# Designing an antibody Fv against MtrB

The target is the transcription attenuation protein MtrB from Bacillus subtilis: MNQKHSSDFVVIKAVEDGVNVIGLTRGTDTKFHHSEKLDKGEVIIAQFTEHTSAIKVRGEALIQTAYGEMKSEKK

The starting antibody Fv has these variable domains: VH: QVQLVQSGAEVKKPGASVKVSCKAFGYTNPNYLIHWVRQAPGQGLEWVGWIFFDGGGTNYAQKFQGRVTMTRDTSISTAYMELSRLRSDDTAVYYCARAPLKGTYLLIWGQGTMVTVSS VL: DIQMTQSPSSVSASVGDRVTIACRASESTFDLLNWYQQRPGKAPQLLIYAADKLQSGVPSRFSGSGSGTDFTLTINSLQPEDFATYYCQQFSPLSSTFGGGTKLEIK

Predicted structure:
Amino acid sequence: MNQKHSSDFVVIKAVEDGVNVIGLTRGTDTKFHHSEKLDKGEVIIAQFTEHTSAIKVRGEALIQTAYGEMKSEKK
Amino acid sequence: QVQLVQSGAEVKKPGASVKVSCKAFGYTNPNYLIHWVRQAPGQGLEWVGWIFFDGGGTNYAQKFQGRVTMTRDTSISTAYMELSRLRSDDTAVYYCARAPLKGTYLLIWGQGTMVTVSS
Amino acid sequence: DIQMTQSPSSVSASVGDRVTIACRASESTFDLLNWYQQRPGKAPQLLIYAADKLQSGVPSRFSGSGSGTDFTLTINSLQPEDFATYYCQQFSPLSSTFGGGTKLEIK
Repeated sequence: MNQKHSSDFVVIKAVEDGVNVIGLTRGTDTKFHHSEKLDKGEVIIAQFTEHTSAIKVRGEALIQTAYGEMKSEKK
Repeated sequence: QVQLVQSGAEVKKPGASVKVSCKAFGYTNPNYLIHWVRQAPGQGLEWVGWIFFDGGGTNYAQKFQGRVTMTRDTSISTAYMELSRLRSDDTAVYYCARAPLKGTYLLIWGQGTMVTVSS
Repeated sequence: DIQMTQSPSSVSASVGDRVTIACRASESTFDLLNWYQQRPGKAPQLLIYAADKLQSGVPSRFSGSGSGTDFTLTINSLQPEDFATYYCQQFSPLSSTFGGGTKLEIK
């Protein structure tokens, strides 16, 4: 049974140009799956899945999760 | 170019369910959201929810929680919206719309599906 | 869910006029506020996204502004093809709400 909820999503808004959002697979070795580039003001909705268990943000962005809001650091 | 084509008009009795399909034509990868938006005759637009086409995760407007189910079949590039326990005020045109991967806006719209619920 | 109040509900104007349409959100958002045009019998079309960004192919007489809870769409120098209904849409940020719409009638 696949139980995908809104709690599986994070919202990322770039505060500067060139923010990278990288989906990672966790396991014995952390691996990169894919990345997206956001320029200032752009927003992405990213989902945790069986294959994307962690999300890394490089560059300054506002990040909303089911558990709270945070801001990533400048590149 | 991408085009969204929806299933044909439906007439339903109160208490029934309806399942509307939305098929993408043209090159697509599954990294996008499909939103569902309805419009009752002579009324404004009402957001129903979205499905992430790749991962299958959904988010529904609170008004529709418990009555709507959104699914997709990636092998045929098709999204579905099923609305249960229909009542007369569910009569509307139901649109699907695609948001690009980096977007919270509805860029490509289907032609709409009229669903009529009559007693 | 966030409520959206859109005003006016209708407006009549002449070709060449300037028209301003307002939307107010019940709570502050990420400025994830879009504007759509809908012609009778057609699906909506995106005009403005992220409050002030003009969609490709949309005439420059359309502009958006605002932040926080108050947003406007401005149409400079109305054209006959601008007869339509206009909707704002906000995201908060995983859920969405449309405004009630503004019907623009050309005198």

Antibody residues carry the label VH or VL, and numbering runs sequentially along each chain rather than following an antibody scheme. All structures and binding changes described here are computational predictions, not measurements.

The site lies mostly on β-strands of MtrB. Target F9, V11, V43 and I45 offer a hydrophobic surface, accompanied by charged K13, E36 and E42 and polar Q47 and Q64. In the starting design, VH W50 and F52 rest against target F9, CDR-H3 runs along the strand bearing target V43, and VL F30, P93 and L94 gather around target V11. Each variant is made from, and compared with, the best design so far, called the baseline.

## 1. VL F30E

VL F30E is worth a look, because it is predicted to impair binding. In CDR-L1, VL F30 lies against target V11, K13, L62 and Q64, and its backbone hydrogen-bonds to K13. Glutamate might seem a good partner for that lysine, but the variant cannot be placed reliably on the target. Losing a nonpolar side chain beside target V11 and L62 is a plausible cause. The baseline is unchanged.

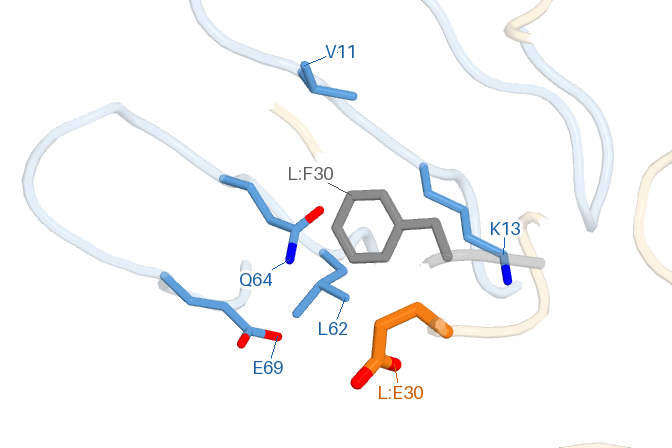
VL F30E is shown with the old side chain in gray, the new one in orange, and target V11, K13, L62, Q64 and E69 in blue. Dashes in these pictures mark polar contacts in a single prediction; the text counts only contacts that most of the models share.

## 2. VL L94Y

As far as predicted binding goes, VL L94Y is beneficial. The CDR-L3 leucine touches target S6, F9, V11 and I45. Tyrosine keeps the F9 contact, reaches target Q64, T65 and A66, and hydrogen-bonds to the backbone of F9 and A66. The pose also shifts, bringing VH F52 and VL F91 against target I45.

Tyrosine probably suits this spot because it combines a broad packing surface with hydrogen bonding, although the shift may contribute too. This variant becomes the baseline.

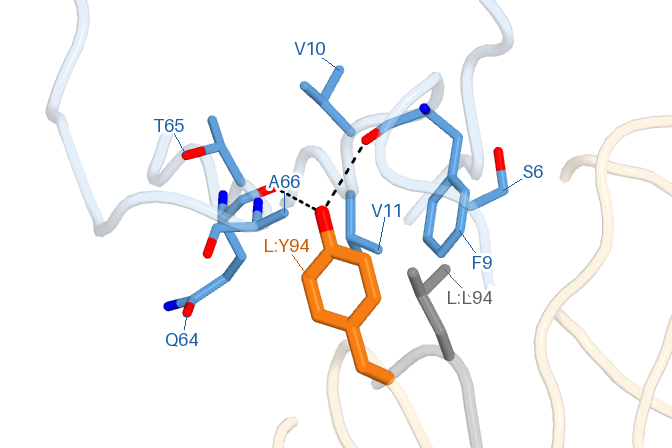
VL L94Y is shown with target S6, F9, V11, Q64, T65 and A66.

## 3. VH L33D

With VH L33D, modelled binding deteriorates relative to the baseline. This CDR-H1 leucine only grazes target I45, yet the aspartate variant has no dependable binding pose. So faint a contact explains little, though placing a charge near a hydrophobic surface may carry a desolvation cost. Leucine stays.

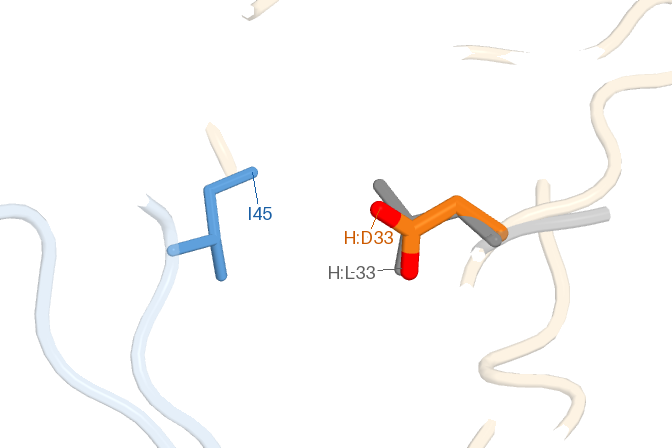
VH L33D is shown with target I45.

## 4. VH T58Q

Variant VH T58Q is predicted to bind about as well as the baseline. In CDR-H2, threonine brushes target Q3 and H5, while glutamine brushes target S6. Elsewhere, new contacts include a salt bridge from VL D1 to target K4, and VH K102 loses its packing against target E42. Exchanging polar side chains at the rim appears to matter little, and the substitution is not carried forward.

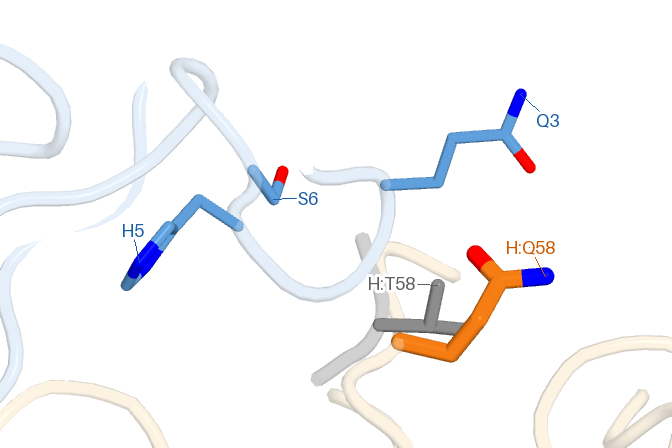
VH T58Q is shown with target Q3, H5 and S6.

## 5. VL Y94V

The computed effect of VL Y94V on binding is a reduction. Valine contacts target H5 and A66 but gives up the tyrosine's hydrogen bonds and its packing against target F9, Q64 and T65. VL F30 also stops packing against target V11 and K13. Since both leucine and valine fall short of tyrosine, an aliphatic side chain seems to lack the reach and hydrogen bonding that this position can use. Tyrosine is retained.

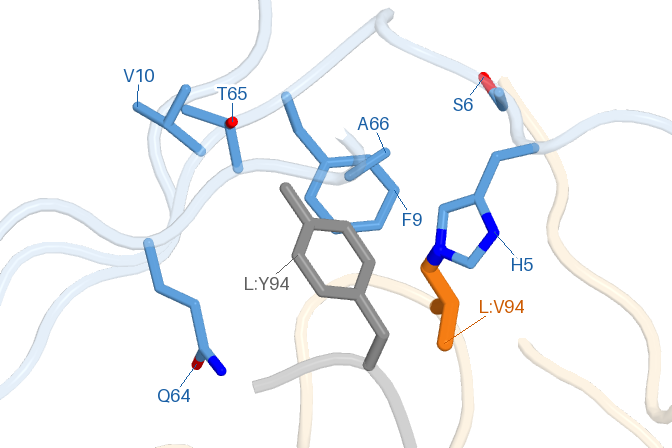
VL Y94V is shown with target H5, F9, Q64, T65 and A66.

## 6. VH L106M

VH L106M merits a look, because it slightly improves predicted binding. Neither leucine nor methionine at this CDR-H3 position makes a persistent contact with the target, and elsewhere VH K102 loses its packing against target E42. The contacts do not explain the small gain. Methionine joins VL Y94 in the baseline.

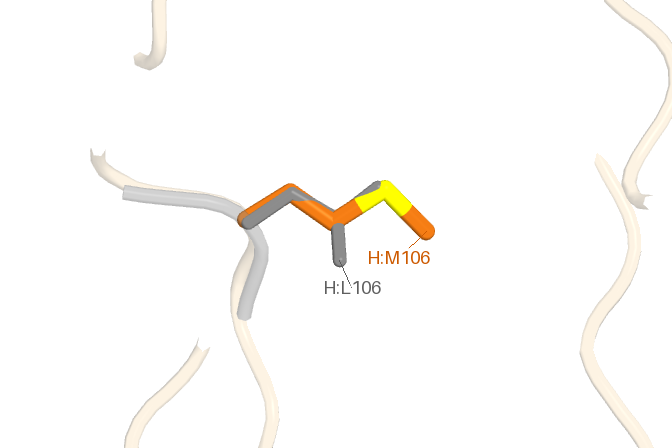
VH L106M is shown with no target residue near enough to draw.

## 7. VH F52S

In terms of predicted binding, VH F52S is detrimental. The CDR-H2 phenylalanine covers target F9, I45 and Q47, whereas serine offers only a hydrogen bond to Q47. VH W50 also loses target I45, although it and VH N59 pick up target S7. The new contacts apparently cannot repay the loss of a ring over the hydrophobic surface. The baseline keeps phenylalanine.

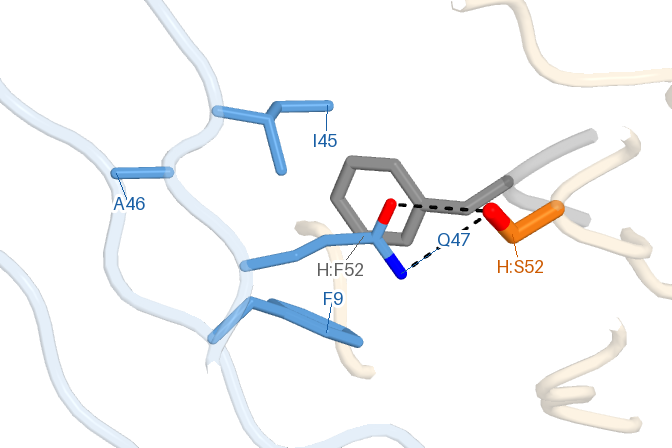
VH F52S is shown with target F9, I45, A46 and Q47.

## 8. VH F52L

With VH F52L, modelled binding falls below the baseline. Leucine touches target F9, I45 and Q47 just as phenylalanine does, but the pose shifts, and the backbone of VH G55 gains hydrogen bonds to target S7 and Q47. These contacts alone do not account for the decline. A flat ring may simply fit this surface better than a branched side chain. The substitution is set aside.

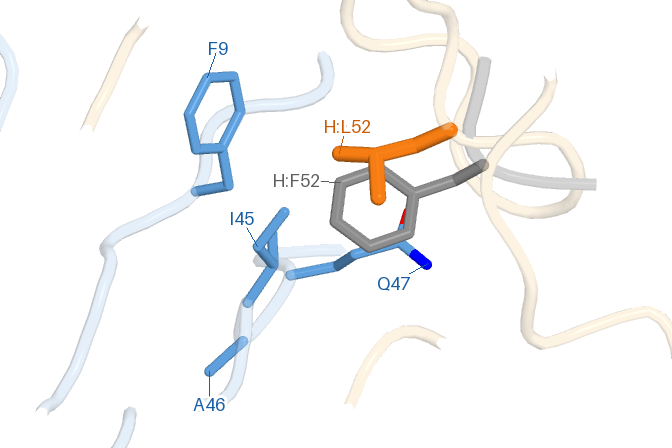
VH F52L is shown with target F9, I45, A46 and Q47.

## 9. VH T104I and VL F30L

The variant combining VH T104I and VL F30L behaves as an improved binder in the predictions. In CDR-H3, isoleucine keeps the threonine's contact with target I45 while removing a hydroxyl group. VL L30 retains the backbone hydrogen bond to target K13 and the packing against K13 and Q64, but lacks the phenylalanine's contacts with target V11 and V43. VH L33 and L101 now settle against target I45, while VL F91 leaves it and VL Y94 leaves target Q64.

A more hydrophobic VH surface around target I45 could explain the gain, but neither substitution is tested alone. Both enter the baseline.

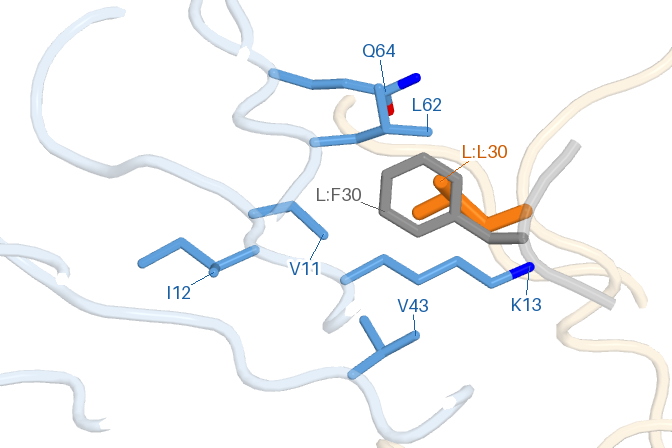
VL F30L is shown with target V11, K13, V43, L62 and Q64.

## 10. VH L101H and VL S92N

The joint effect of VH L101H and VL S92N on predicted binding is a large reduction. VH L101, in CDR-H3, both packs against target I45 and pairs with it through a backbone hydrogen bond. Histidine merely skims target E36, V43 and I44. In CDR-L3, VL S92 has no lasting contact, and asparagine scarcely reaches target Q64.

VH F52 also loses target F9 and I45, and the salt bridge from VH K102 to target E42 breaks. The more polar histidine may unsettle the hydrophobic cluster, but its share cannot be separated from that of the asparagine. Neither is kept.

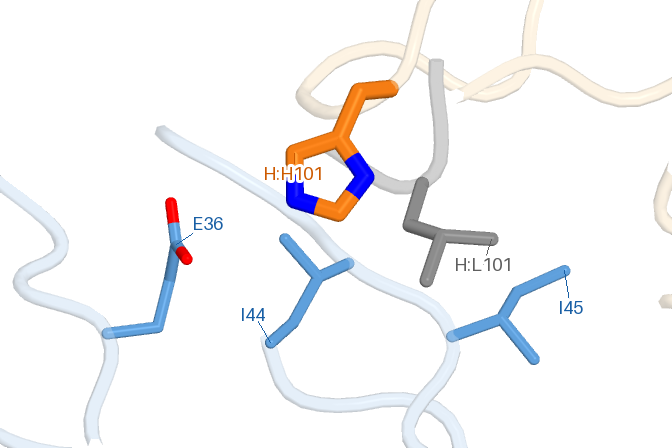
VH L101H is shown with target E36, I44 and I45.

## 11. VH F52L and VH L101R

The pairing of VH F52L and VH L101R is worth examining, because it impairs predicted binding. VH F52 now spans target F9, I45, A46 and Q47, of which leucine keeps only Q47. VH R101 exchanges the packing and backbone bond with target I45 for a salt bridge to target E36, while VH K102 loses its bridge to target E42. One ion pair thus replaces another, probably leaving the lost packing uncompensated. VH F52L is unfavorable in an earlier baseline, so the arginine's own effect is uncertain. The baseline stands.

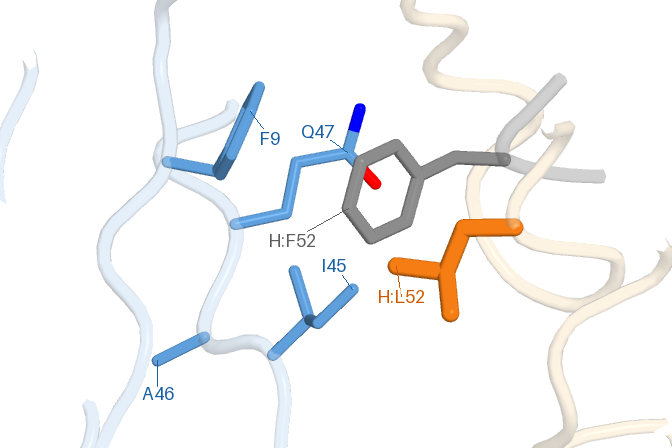
VH F52L is shown beside target F9, I45, A46 and Q47.

## 12. VH F52I and VL S92N

As far as modelled binding goes, VH F52I with VL S92N is strongly detrimental. Isoleucine retains only target Q47 among the ring's partners, and neither residue at VL position 92 holds a steady contact. VH N59 also loses target F9, and VH L101 no longer packs against target I45. Removing the ring is a likely contributor, though an indirect effect of the asparagine remains possible. Both substitutions are dropped.

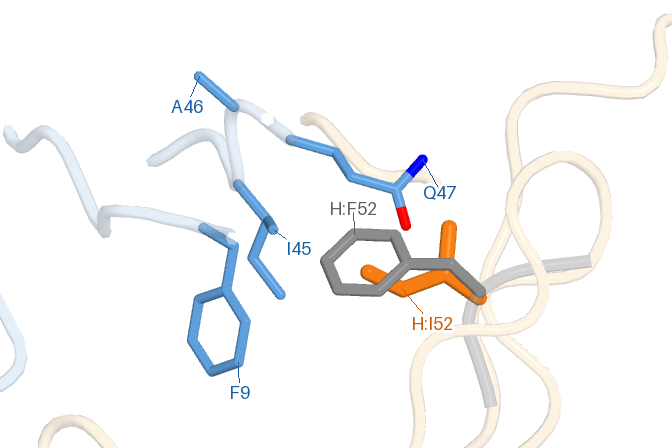
VH F52I is shown with target F9, I45, A46 and Q47.

## 13. VH K102G

With VH K102G, predicted binding deteriorates sharply. This CDR-H3 lysine hydrogen-bonds to the backbone of target K37, lies against target L38 and forms a salt bridge with target E42. With glycine, no reliable pose emerges. Removing the side chain probably costs an anchor and may also loosen the loop. Lysine stays.

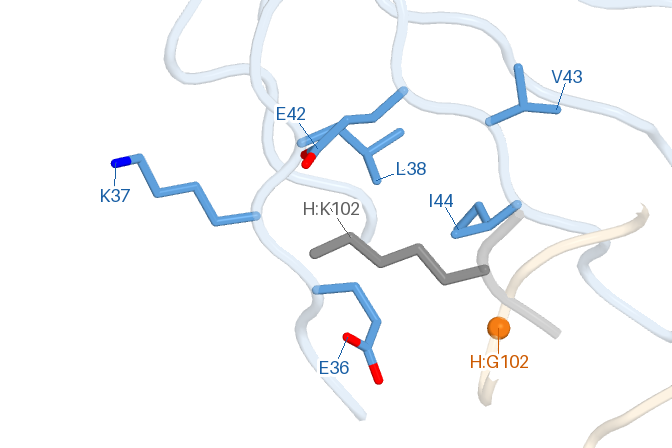
VH K102G is shown with target E36, K37, L38, E42 and V43.

## 14. VH G56W

Variant VH G56W is predicted to be a severely compromised binder. The CDR-H2 glycine lightly touches target Q47. Tryptophan makes a backbone hydrogen bond to that residue, but its ring finds no packing partner on the target. Despite gains such as a salt bridge from VL D31 to target K13, VH W50 and L101 lose their packing against target I45, and VH N59 loses target F9. The added bulk may displace these central contacts. Glycine is retained.

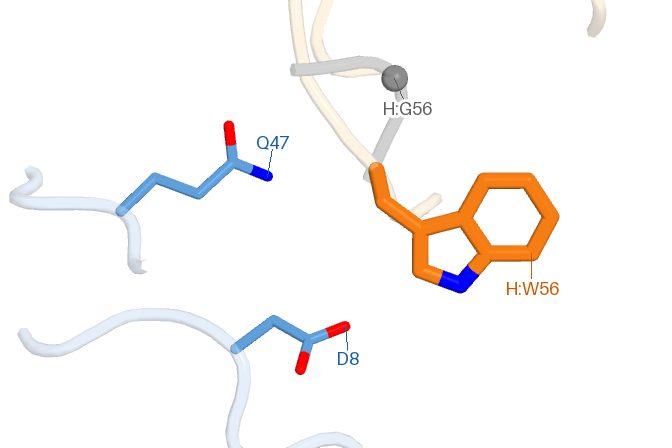
VH G56W is shown with target D8 and Q47.

## The resulting design

The best design overall carries VH T104I, VH L106M, VL F30L and VL L94Y: VH: QVQLVQSGAEVKKPGASVKVSCKAFGYTNPNYLIHWVRQAPGQGLEWVGWIFFDGGGTNYAQKFQGRVTMTRDTSISTAYMELSRLRSDDTAVYYCARAPLKGIYMLIWGQGTMVTVSS VL: DIQMTQSPSSVSASVGDRVTIACRASESTLDLLNWYQQRPGKAPQLLIYAADKLQSGVPSRFSGSGSGTDFTLTINSLQPEDFATYYCQQFSPYSSTFGGGTKLEIK

It is predicted to bind far better than the starting design, with moderate confidence in the modelled interface.

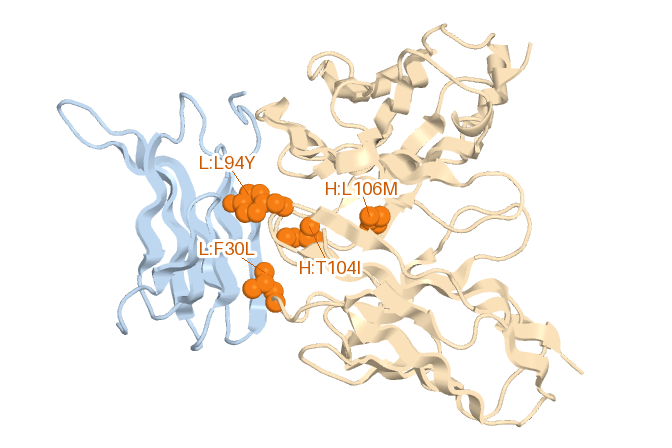
The final complex is shown with MtrB in pale blue, the Fv in pale orange, and the side chains that differ from the start as orange spheres.

## What MtrB wants from a binder

The predictions favor hydrophobic cover over target F9 and I45, supplied by aromatic VH W50 and F52 and aliphatic VH L33, L101 and I104. At VH position 52, phenylalanine is preferred to both serine and leucine.

Around this center, they favor well-placed polar contacts. VH L101 and G103 pair with the backbone of the target strand, VH K102 brings a long, positive side chain to target E42, and VL Y94 combines aromatic packing with hydrogen bonds to the target backbone. VL position 30 appears best kept nonpolar, despite the neighboring target K13.

The predictions argue against acidic residues at VL 30 or VH 33, smaller side chains at VH 52, VH 102 or VL 94, and bulk at VH 56. Polar replacements at VH 101 and asparagine at VL 92 are also suspect, although they are tested only in combinations. A new hydrogen bond or salt bridge is not expected to help if it costs the packing over target F9 and I45.